The target is ER membrane protein complex subunit 2 from Schizophora, possibly a single domain of it.

Target sequence: MCALYFRKWREDNERRSNDVINLWEAVFEDKVIKTGNEKNLILEQVIVAALDTARLDIAEKCIKQLSSEFPGSLRVMKFKAMQLETMERYNDAVEVLDAIIAKNENNAAPRRRKVVILLARGRRIEAIKELNEYLKKFMSDQKAWIEL

Starting antibody Fv, with heavy (HC) and light (LC) chains each numbered sequentially: VH: DVQLQESGPSLVKPSQTLSLTCSVTGDSVTSQSWSWIRKFPGNRLEYMGYVLSSGSTYYNPSLKSRISITRDTSKNQYYLDLNSVTTEDTATYYCANIFNGYWGQGTLVTVSA VL: DIVLTQSPATLSVTPGNSVSLSCRASQSFSGFLHWYQQKSHESPRLLIKYVDTLVSGIPSRFSGSGSGTDFTLSINSVETEDFGMYFCQQRFQEPLTFGGGTKLEIK

Backbone model:
Amino acid sequence: MCALYFRKWREDNERRSNDVINLWEAVFEDKVIKTGNEKNLILEQVIVAALDTARLDIAEKCIKQLSSEFPGSLRVMKFKAMQLETMERYNDAVEVLDAIIAKNENNAAPRRRKVVILLARGRRIEAIKELNEYLKKFMSDQKAWIEL
Amino acid sequence: DVQLQESGPSLVKPSQTLSLTCSVTGDSVTSQSWSWIRKFPGNRLEYMGYVLSSGSTYYNPSLKSRISITRDTSKNQYYLDLNSVTTEDTATYYCANIFNGYWGQGTLVTVSA
Amino acid sequence: DIVLTQSPATLSVTPGNSVSLSCRASQSFSGFLHWYQQKSHESPRLLIKYVDTLVSGIPSRFSGSGSGTDFTLSINSVETEDFGMYFCQQRFQEPLTFGGGTKLEIK
Repeated sequence: MCALYFRKWREDNERRSNDVINLWEAVFEDKVIKTGNEKNLILEQVIVAALDTARLDIAEKCIKQLSSEFPGSLRVMKFKAMQLETMERYNDAVEVLDAIIAKNENNAAPRRRKVVILLARGRRIEAIKELNEYLKKFMSDQKAWIEL
Repeated sequence: DVQLQESGPSLVKPSQTLSLTCSVTGDSVTSQSWSWIRKFPGNRLEYMGYVLSSGSTYYNPSLKSRISITRDTSKNQYYLDLNSVTTEDTATYYCANIFNGYWGQGTLVTVSA
Repeated sequence: DIVLTQSPATLSVTPGNSVSLSCRASQSFSGFLHWYQQKSHESPRLLIKYVDTLVSGIPSRFSGSGSGTDFTLSINSVETEDFGMYFCQQRFQEPLTFGGGTKLEIK
């Protein structure tokens, strides 16, 4: 029953971070292992919602559970970097993002996140340098051009 | 280019407060998170806590309310205060930024009557 | 807390031989396992980050591997400057924790 709400929100591209967290806490946290094929999708959805709502306690539990399933996952490393950013540990988040980039140079998401962090810290020259490196690899991304 | 240097007393009596200073050069104390780590006799390392760019802190629950980490932006320093020390707090204390690999040289603090 | 158990506690080796140092975690975690070297009277020095990424300036004879709960630091052809303490560290979960260390000494 409750898994259908998570699926519907995912399929409709509706974040609904507060609703996701409320449903997770109320009835679903203890039952996520029973969802089979969707367990990891729901965990990732909850991680994003928890970070959006500054619920670091929920995010940490879900990241820990996801990492036990996927040791060495670059995707789990990405969620950890997002957690560090939410904790205002910006240099630490950038260091993790750089490690992700070093392991897979073709992944666009960590490069975009790095630019966002640099801009938020007022490091405009460094952000432009990083965005130019991003554009060398991903020239078709109009969103990045707008930020430049 | 970032350098960290611990300073403070090498001997503290039980029940007193252990107070240490970390002097930061090559970066602003407000631009990163800065940590305290200690190494006990017998080579056990313990992560004590950190202070963020914002001034917010994290403390290892094992230290509970005994620990305080603060900073002084005008001196580019951050500090460790550890209250109500016992002989079990004898250790080498390091200031550090672990994720970026910056460590001070360490200072031995002995807690003894 | 995530407990890291290192073995052996002491490892004696003749220079030129290869060794492996073990770090076992009390729970599985993804990719946030790091290795430090600490020589007498020095601060810890980061060798390997994220299980298997060699830190810039560290000799290529050092390597890391592992997943889940079992991690290994390997030193191919040990040199005399490699003797000292080795610690694993997890950065996955607060509080950050270290292993108890392995002392690498001359045989």

Every structure and binding outcome described here is a computational prediction, not a measurement.

## Design 1: LC S28 and Y50

LC S28->K/Y50->F leaves predicted affinity essentially unchanged. LC K28 rests against target S68 as the serine did. In CDR-L2, F50 keeps the ring contacts with target M77, E95, V96 and A99 but loses the hydrogen bond to E95, suggesting that the ring matters more than its hydroxyl. The starting design remains the parent sequence.

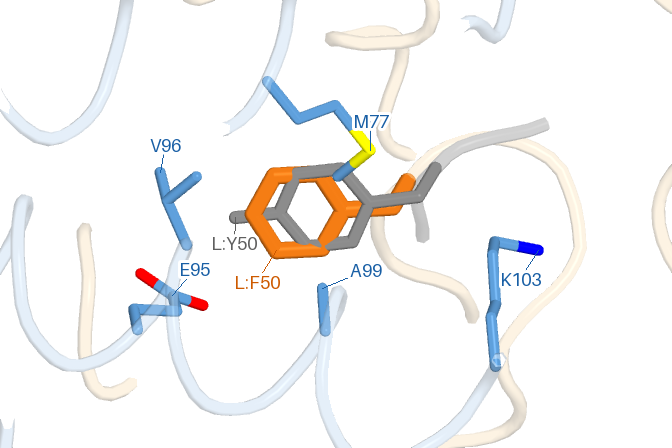
LC Y50->F beside target M77, E95, V96, A99 and K103, with the old side chain gray, the new one orange and target residues blue. In every panel, a dashed line is a polar contact in that particular model; the text goes by what most predictions agree on, which may be fewer bonds.

## Design 2: HC S54 and LC D52

HC S54->G/LC D52->E is predicted to weaken binding sharply. In the parent sequence, HC S54 hydrogen-bonds to target E88 and LC D52 forms a salt bridge with target K103. Glycine removes the hydroxyl and glutamate lengthens the acid, but the variant cannot be placed reliably, and either could be responsible. Neither is kept.

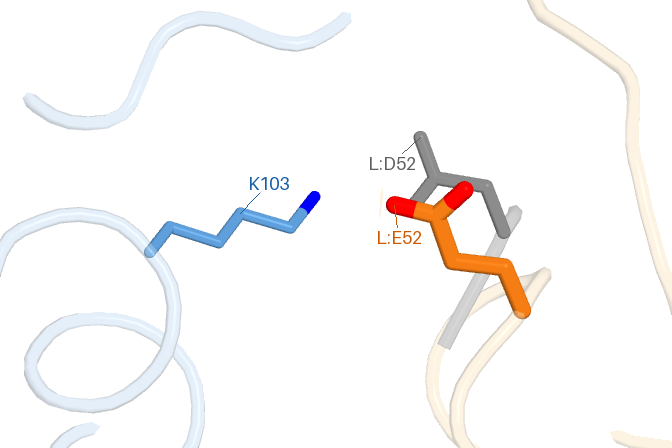
LC D52->E with target K103.

## Design 3: HC S56 and N100

HC S56->R/N100->R comes out ahead in the prediction and becomes the parent sequence. In CDR-H2, R56 grazes target E88, where serine made no stable contact. In CDR-H3, R100 gives up asparagine's faint contacts with target N91, D92 and E95. Added positive charge may suit these acidic surroundings, but the contacts do not explain the gain.

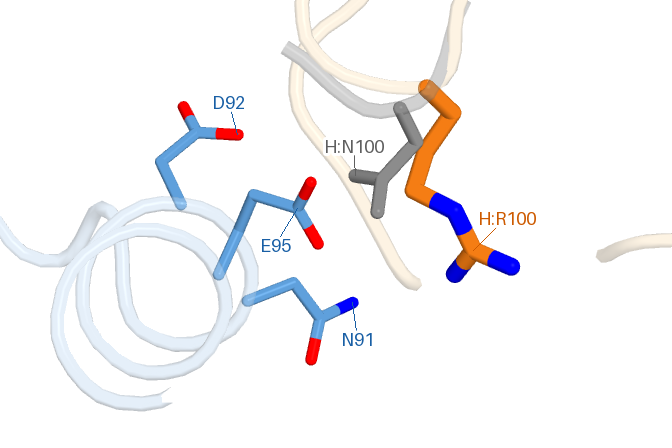
HC N100->R near target N91, D92 and E95.

## Design 4: LC S28 and E94

With LC S28->W/E94->Y, predicted affinity falls. LC W28 lies against target S68 and P71, which serine only brushed. In CDR-L3, Y94 contacts target M87 and R89, replacing the salt bridge to R89 with a hydrogen bond. Losing the charge pair may outweigh the added packing, though the tryptophan could also contribute. Both are discarded.

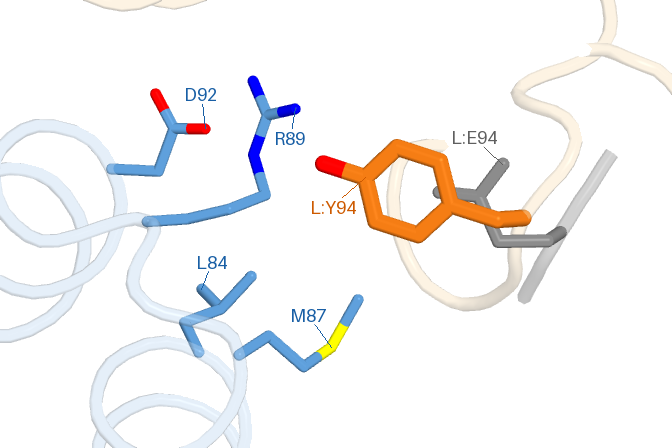
LC E94->Y among target L84, M87, R89 and D92.

## Design 5: HC Q32

HC Q32->A makes no appreciable difference to predicted binding. The CDR-H1 glutamine lies against target N91, which alanine scarcely reaches, so this side-chain contact appears to contribute little. The parent sequence keeps Q32.

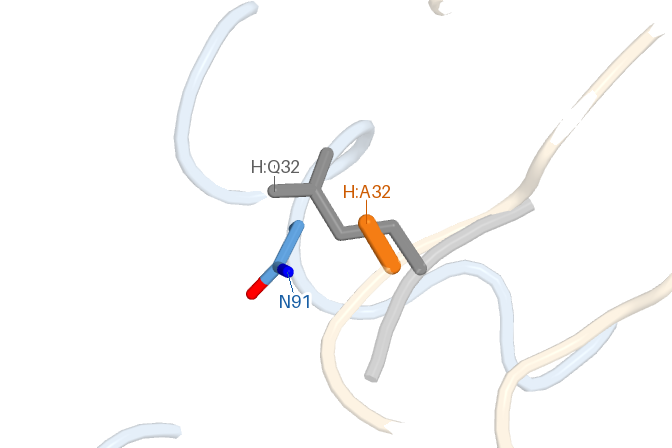
HC Q32->A next to target N91.

## Design 6: HC S33 and S54

HC S33->R/S54->T is far less likely to bind, by the model, and is dropped. The two serines hydrogen-bond to target D92 and E88, respectively, whereas the variant has no dependable binding geometry. Although arginine complements D92 in charge, it may be too long for a space that serine already spans. The threonine's effect is not separated here.

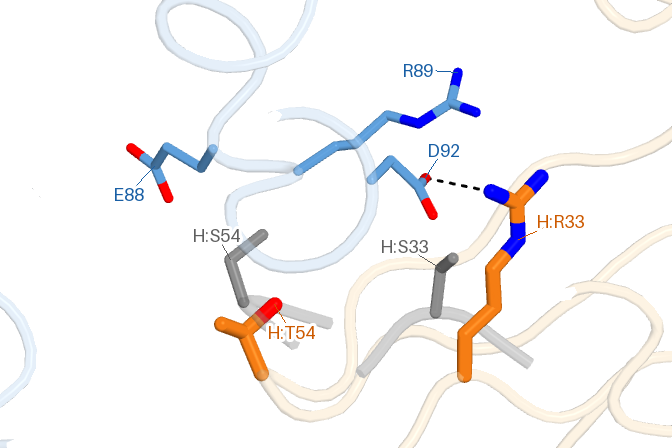
HC S33->R/S54->T with target E88, R89 and D92.

## Design 7: HC L52

Predicted affinity rises with HC L52->S, which is carried forward. The CDR-H2 leucine presses against target R89, while serine makes only marginal contact, and HC F99 gains a contact with target E95. A small polar residue may suit this charged surface better, or let neighbouring loops settle closer.

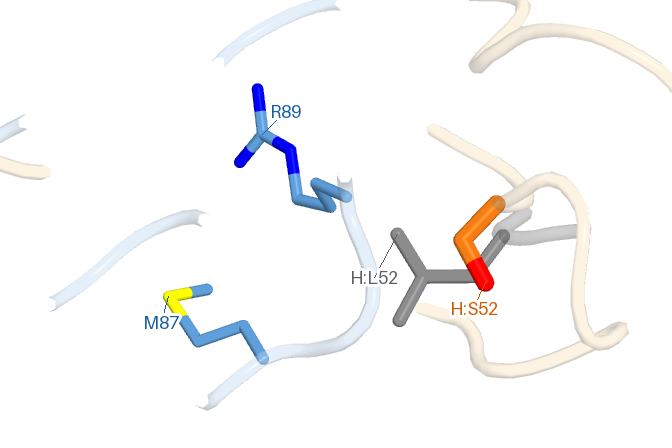
HC L52->S near target M87 and R89.

## Design 8: LC F32

LC F32->H comes out far behind in the prediction, and the model finds no convincing complex. The CDR-L1 phenylalanine sits against target M77, K80 and V96. A smaller, polar ring probably matches their largely nonpolar side-chain surfaces poorly, and F32 is retained.

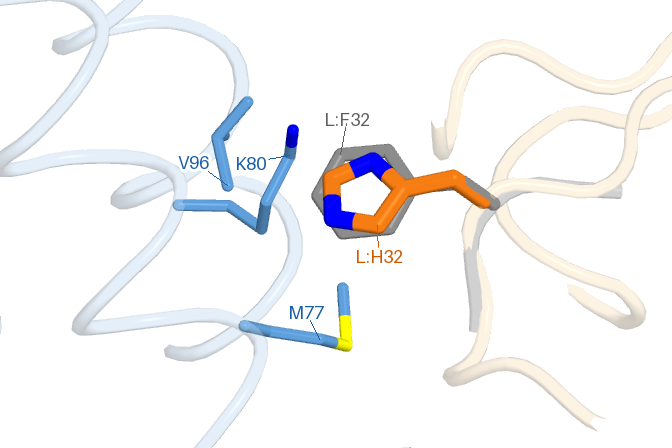
LC F32->H, overlaid on the parent sequence's pose, with target M77, K80 and V96.

## Design 9: HC S31 and LC Q93

HC S31->D/LC Q93->E is predicted to strengthen binding. HC D31 preserves the backbone hydrogen bond to target N91 and adds a salt bridge to R123. LC E93 turns a hydrogen bond with target K64 into a salt bridge, although it lies near the like-charged E60. The new charge pairs plausibly outweigh that repulsion, and both substitutions enter the parent sequence.

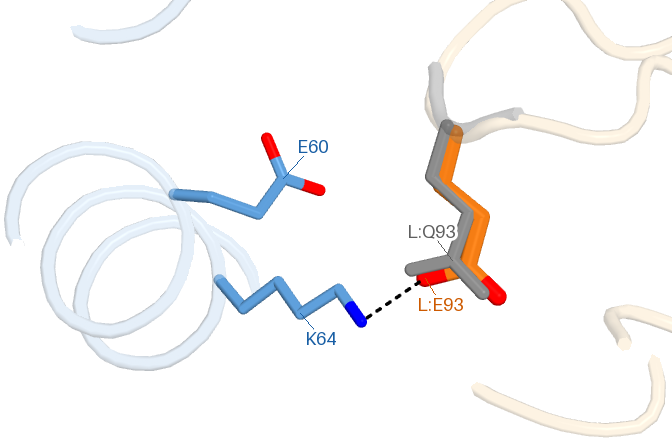
LC Q93->E with target E60 and K64.

## Design 10: HC Y50 and LC F92

The prediction puts HC Y50->W/LC F92->Y behind the parent sequence, which stands. HC W50 adds contact with target M87 but loses tyrosine's hydrogen bond to R89. In CDR-L3, Y92 keeps its contacts with target S67 and K80 but loses those with I63 and K64. Either loss could account for the decline.

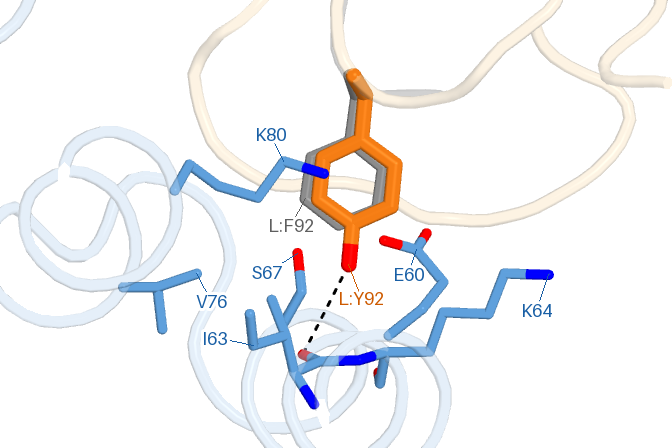
LC F92->Y among target E60, I63, K64, S67, V76 and K80.

## Design 11: LC F32 and D52

Predicted affinity falls steeply with LC F32->Y/D52->F, and no reliable pose emerges. Tyrosine brings a hydroxyl to the patch formed by target M77, K80 and V96, while phenylalanine at LC 52 cannot maintain the salt bridge to target K103. Both could be harmful, and neither is adopted.

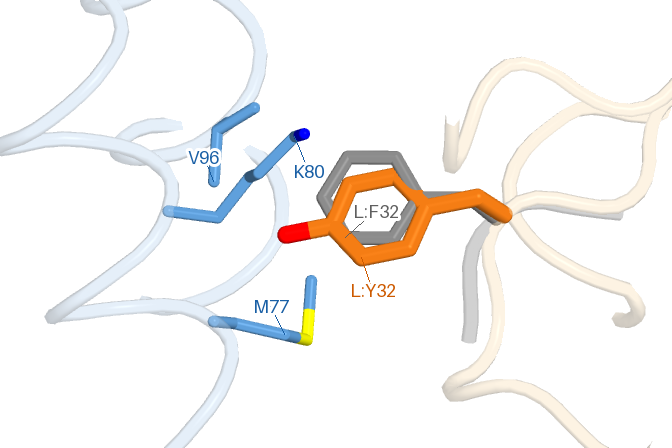
LC F32->Y with target M77, K80 and V96.

## Design 12: HC S54 and LC F92

HC S54->R/LC F92->Y is much less likely to bind, by the model, and is set aside. HC R54 lies against target E88 as serine does, without forming a salt bridge. This time LC Y92 retains all of phenylalanine's contacts and adds a hydrogen bond to the backbone of target I63. The contacts leave so large a decline unexplained.

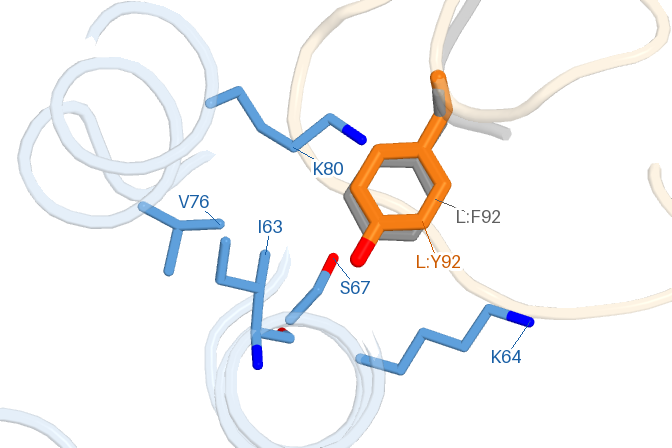
LC F92->Y beside target I63, K64, S67, V76 and K80.

## Design 13: HC S54 and LC F32

HC S54->T/LC F32->W is predicted to weaken binding. HC T54 keeps the contact with target E88 and adds a hydrogen bond. LC W32 still touches target M77 but leaves K80 and V96 for L74, A99, I100 and K103, while LC Y50 loses M77 and V96. The larger ring seems to disturb the aromatic packing, although threonine may share in the cost. The parent sequence is unchanged.

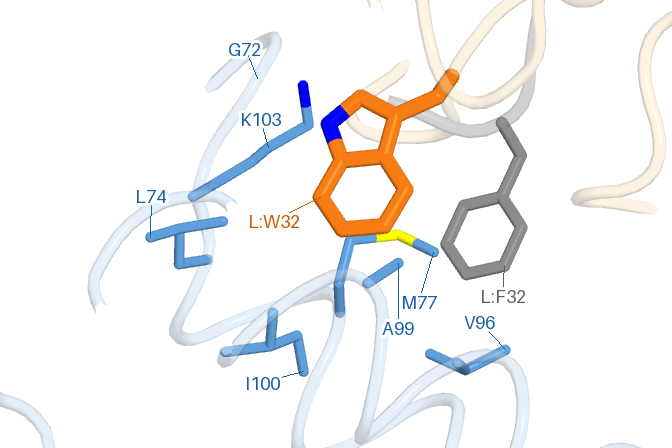
LC F32->W among target G72, L74, M77, V96, A99, I100 and K103.

## Design 14: HC F99

With HC F99->K, predicted affinity drops sharply and the binding mode becomes uncertain. The CDR-H3 phenylalanine covers target L84, D92, E95 and V96. Despite the two acids, this site appears to need a broad nonpolar surface more than a positive charge, so F99 stays.

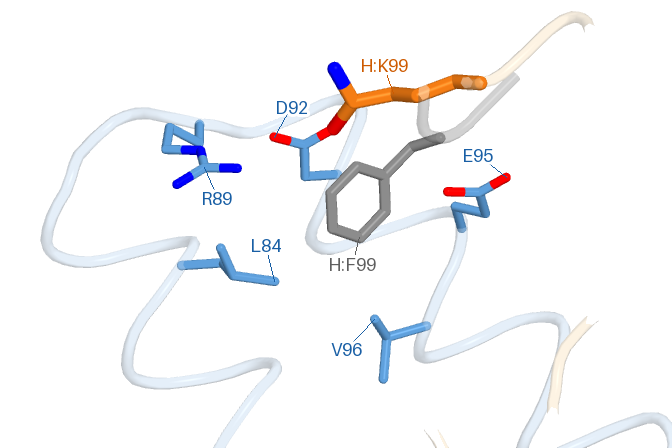
HC F99->K near target L84, R89, D92, E95 and V96.

## Design 15: LC G31 and T53

LC G31->L/T53->I is more likely to bind, by the model, and both substitutions are kept. Glycine only skims target G72 and M77, whereas L31 rests against both and reaches K103. In CDR-L2, I53 replaces threonine's slight contact with target K103 by packing against A99, A102 and K103. Filling this largely nonpolar margin probably outweighs the loss of the HC F99 contact with target V96 and the LC S30 backbone hydrogen bond to target S67.

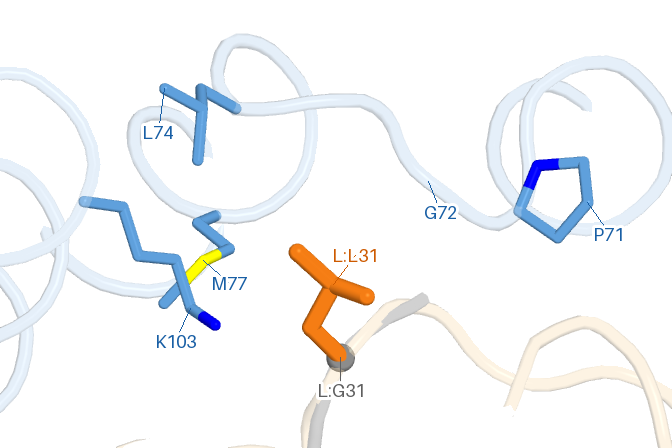
LC G31->L with target P71, G72, L74, M77 and K103.

## The resulting antibody

Design 15 is the best overall and comes out far ahead of the start in the prediction, with a confidently modelled interface. It carries HC S31->D/L52->S/S56->R/N100->R and LC G31->L/T53->I/Q93->E.

Final sequence: VH: DVQLQESGPSLVKPSQTLSLTCSVTGDSVTDQSWSWIRKFPGNRLEYMGYVSSSGRTYYNPSLKSRISITRDTSKNQYYLDLNSVTTEDTATYYCANIFRGYWGQGTLVTVSA VL: DIVLTQSPATLSVTPGNSVSLSCRASQSFSLFLHWYQQKSHESPRLLIKYVDILVSGIPSRFSGSGSGTDFTLSINSVETEDFGMYFCQQRFEEPLTFGGGTKLEIK

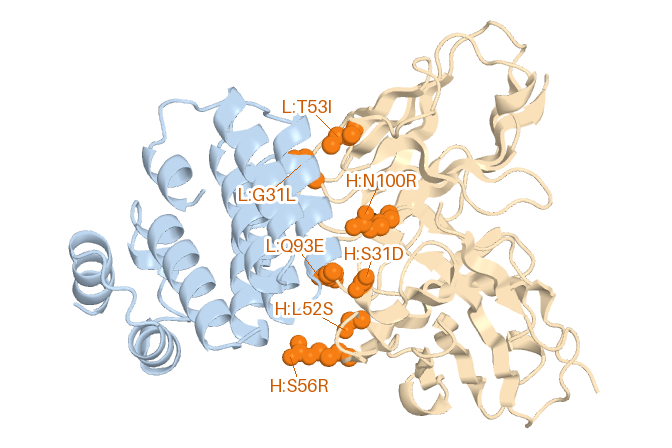
The final complex, with the target pale blue, the binder pale orange and side chains that differ from the start as orange spheres.

## What the target asks of a binder

The predictions favor an aromatic core, with phenylalanine at LC 32 against target M77, K80 and V96, and at HC 99 against target L84, D92 and E95. LC 50 accepts tyrosine or phenylalanine, and LC F92 covers the target helix from I63 to S67. Aliphatic side chains at LC 31 and 53, tested together, extend the core toward target A102 and K103.

Around this core, the favored designs pair charges: HC D31 with target R121 and R123, LC E93 with target K64, LC E94 with target R89, LC D52 with target K103, and LC framework K49 with target E95. Near target E88, R89 and D92, they have serines at HC 33, 52 and 54 and a hydrogen-bonding tyrosine at HC 50. They also carry arginines at HC 56 and 100, whose role is unclear.

The clearest things to avoid, according to the predictions, are histidine at LC 32 and lysine at HC 99. Other rings at LC 32, tyrosine at LC 92, and replacements of HC S33, Y50 and S54 or LC D52 and E94 also fare poorly, but only in paired substitutions, so their individual costs remain uncertain.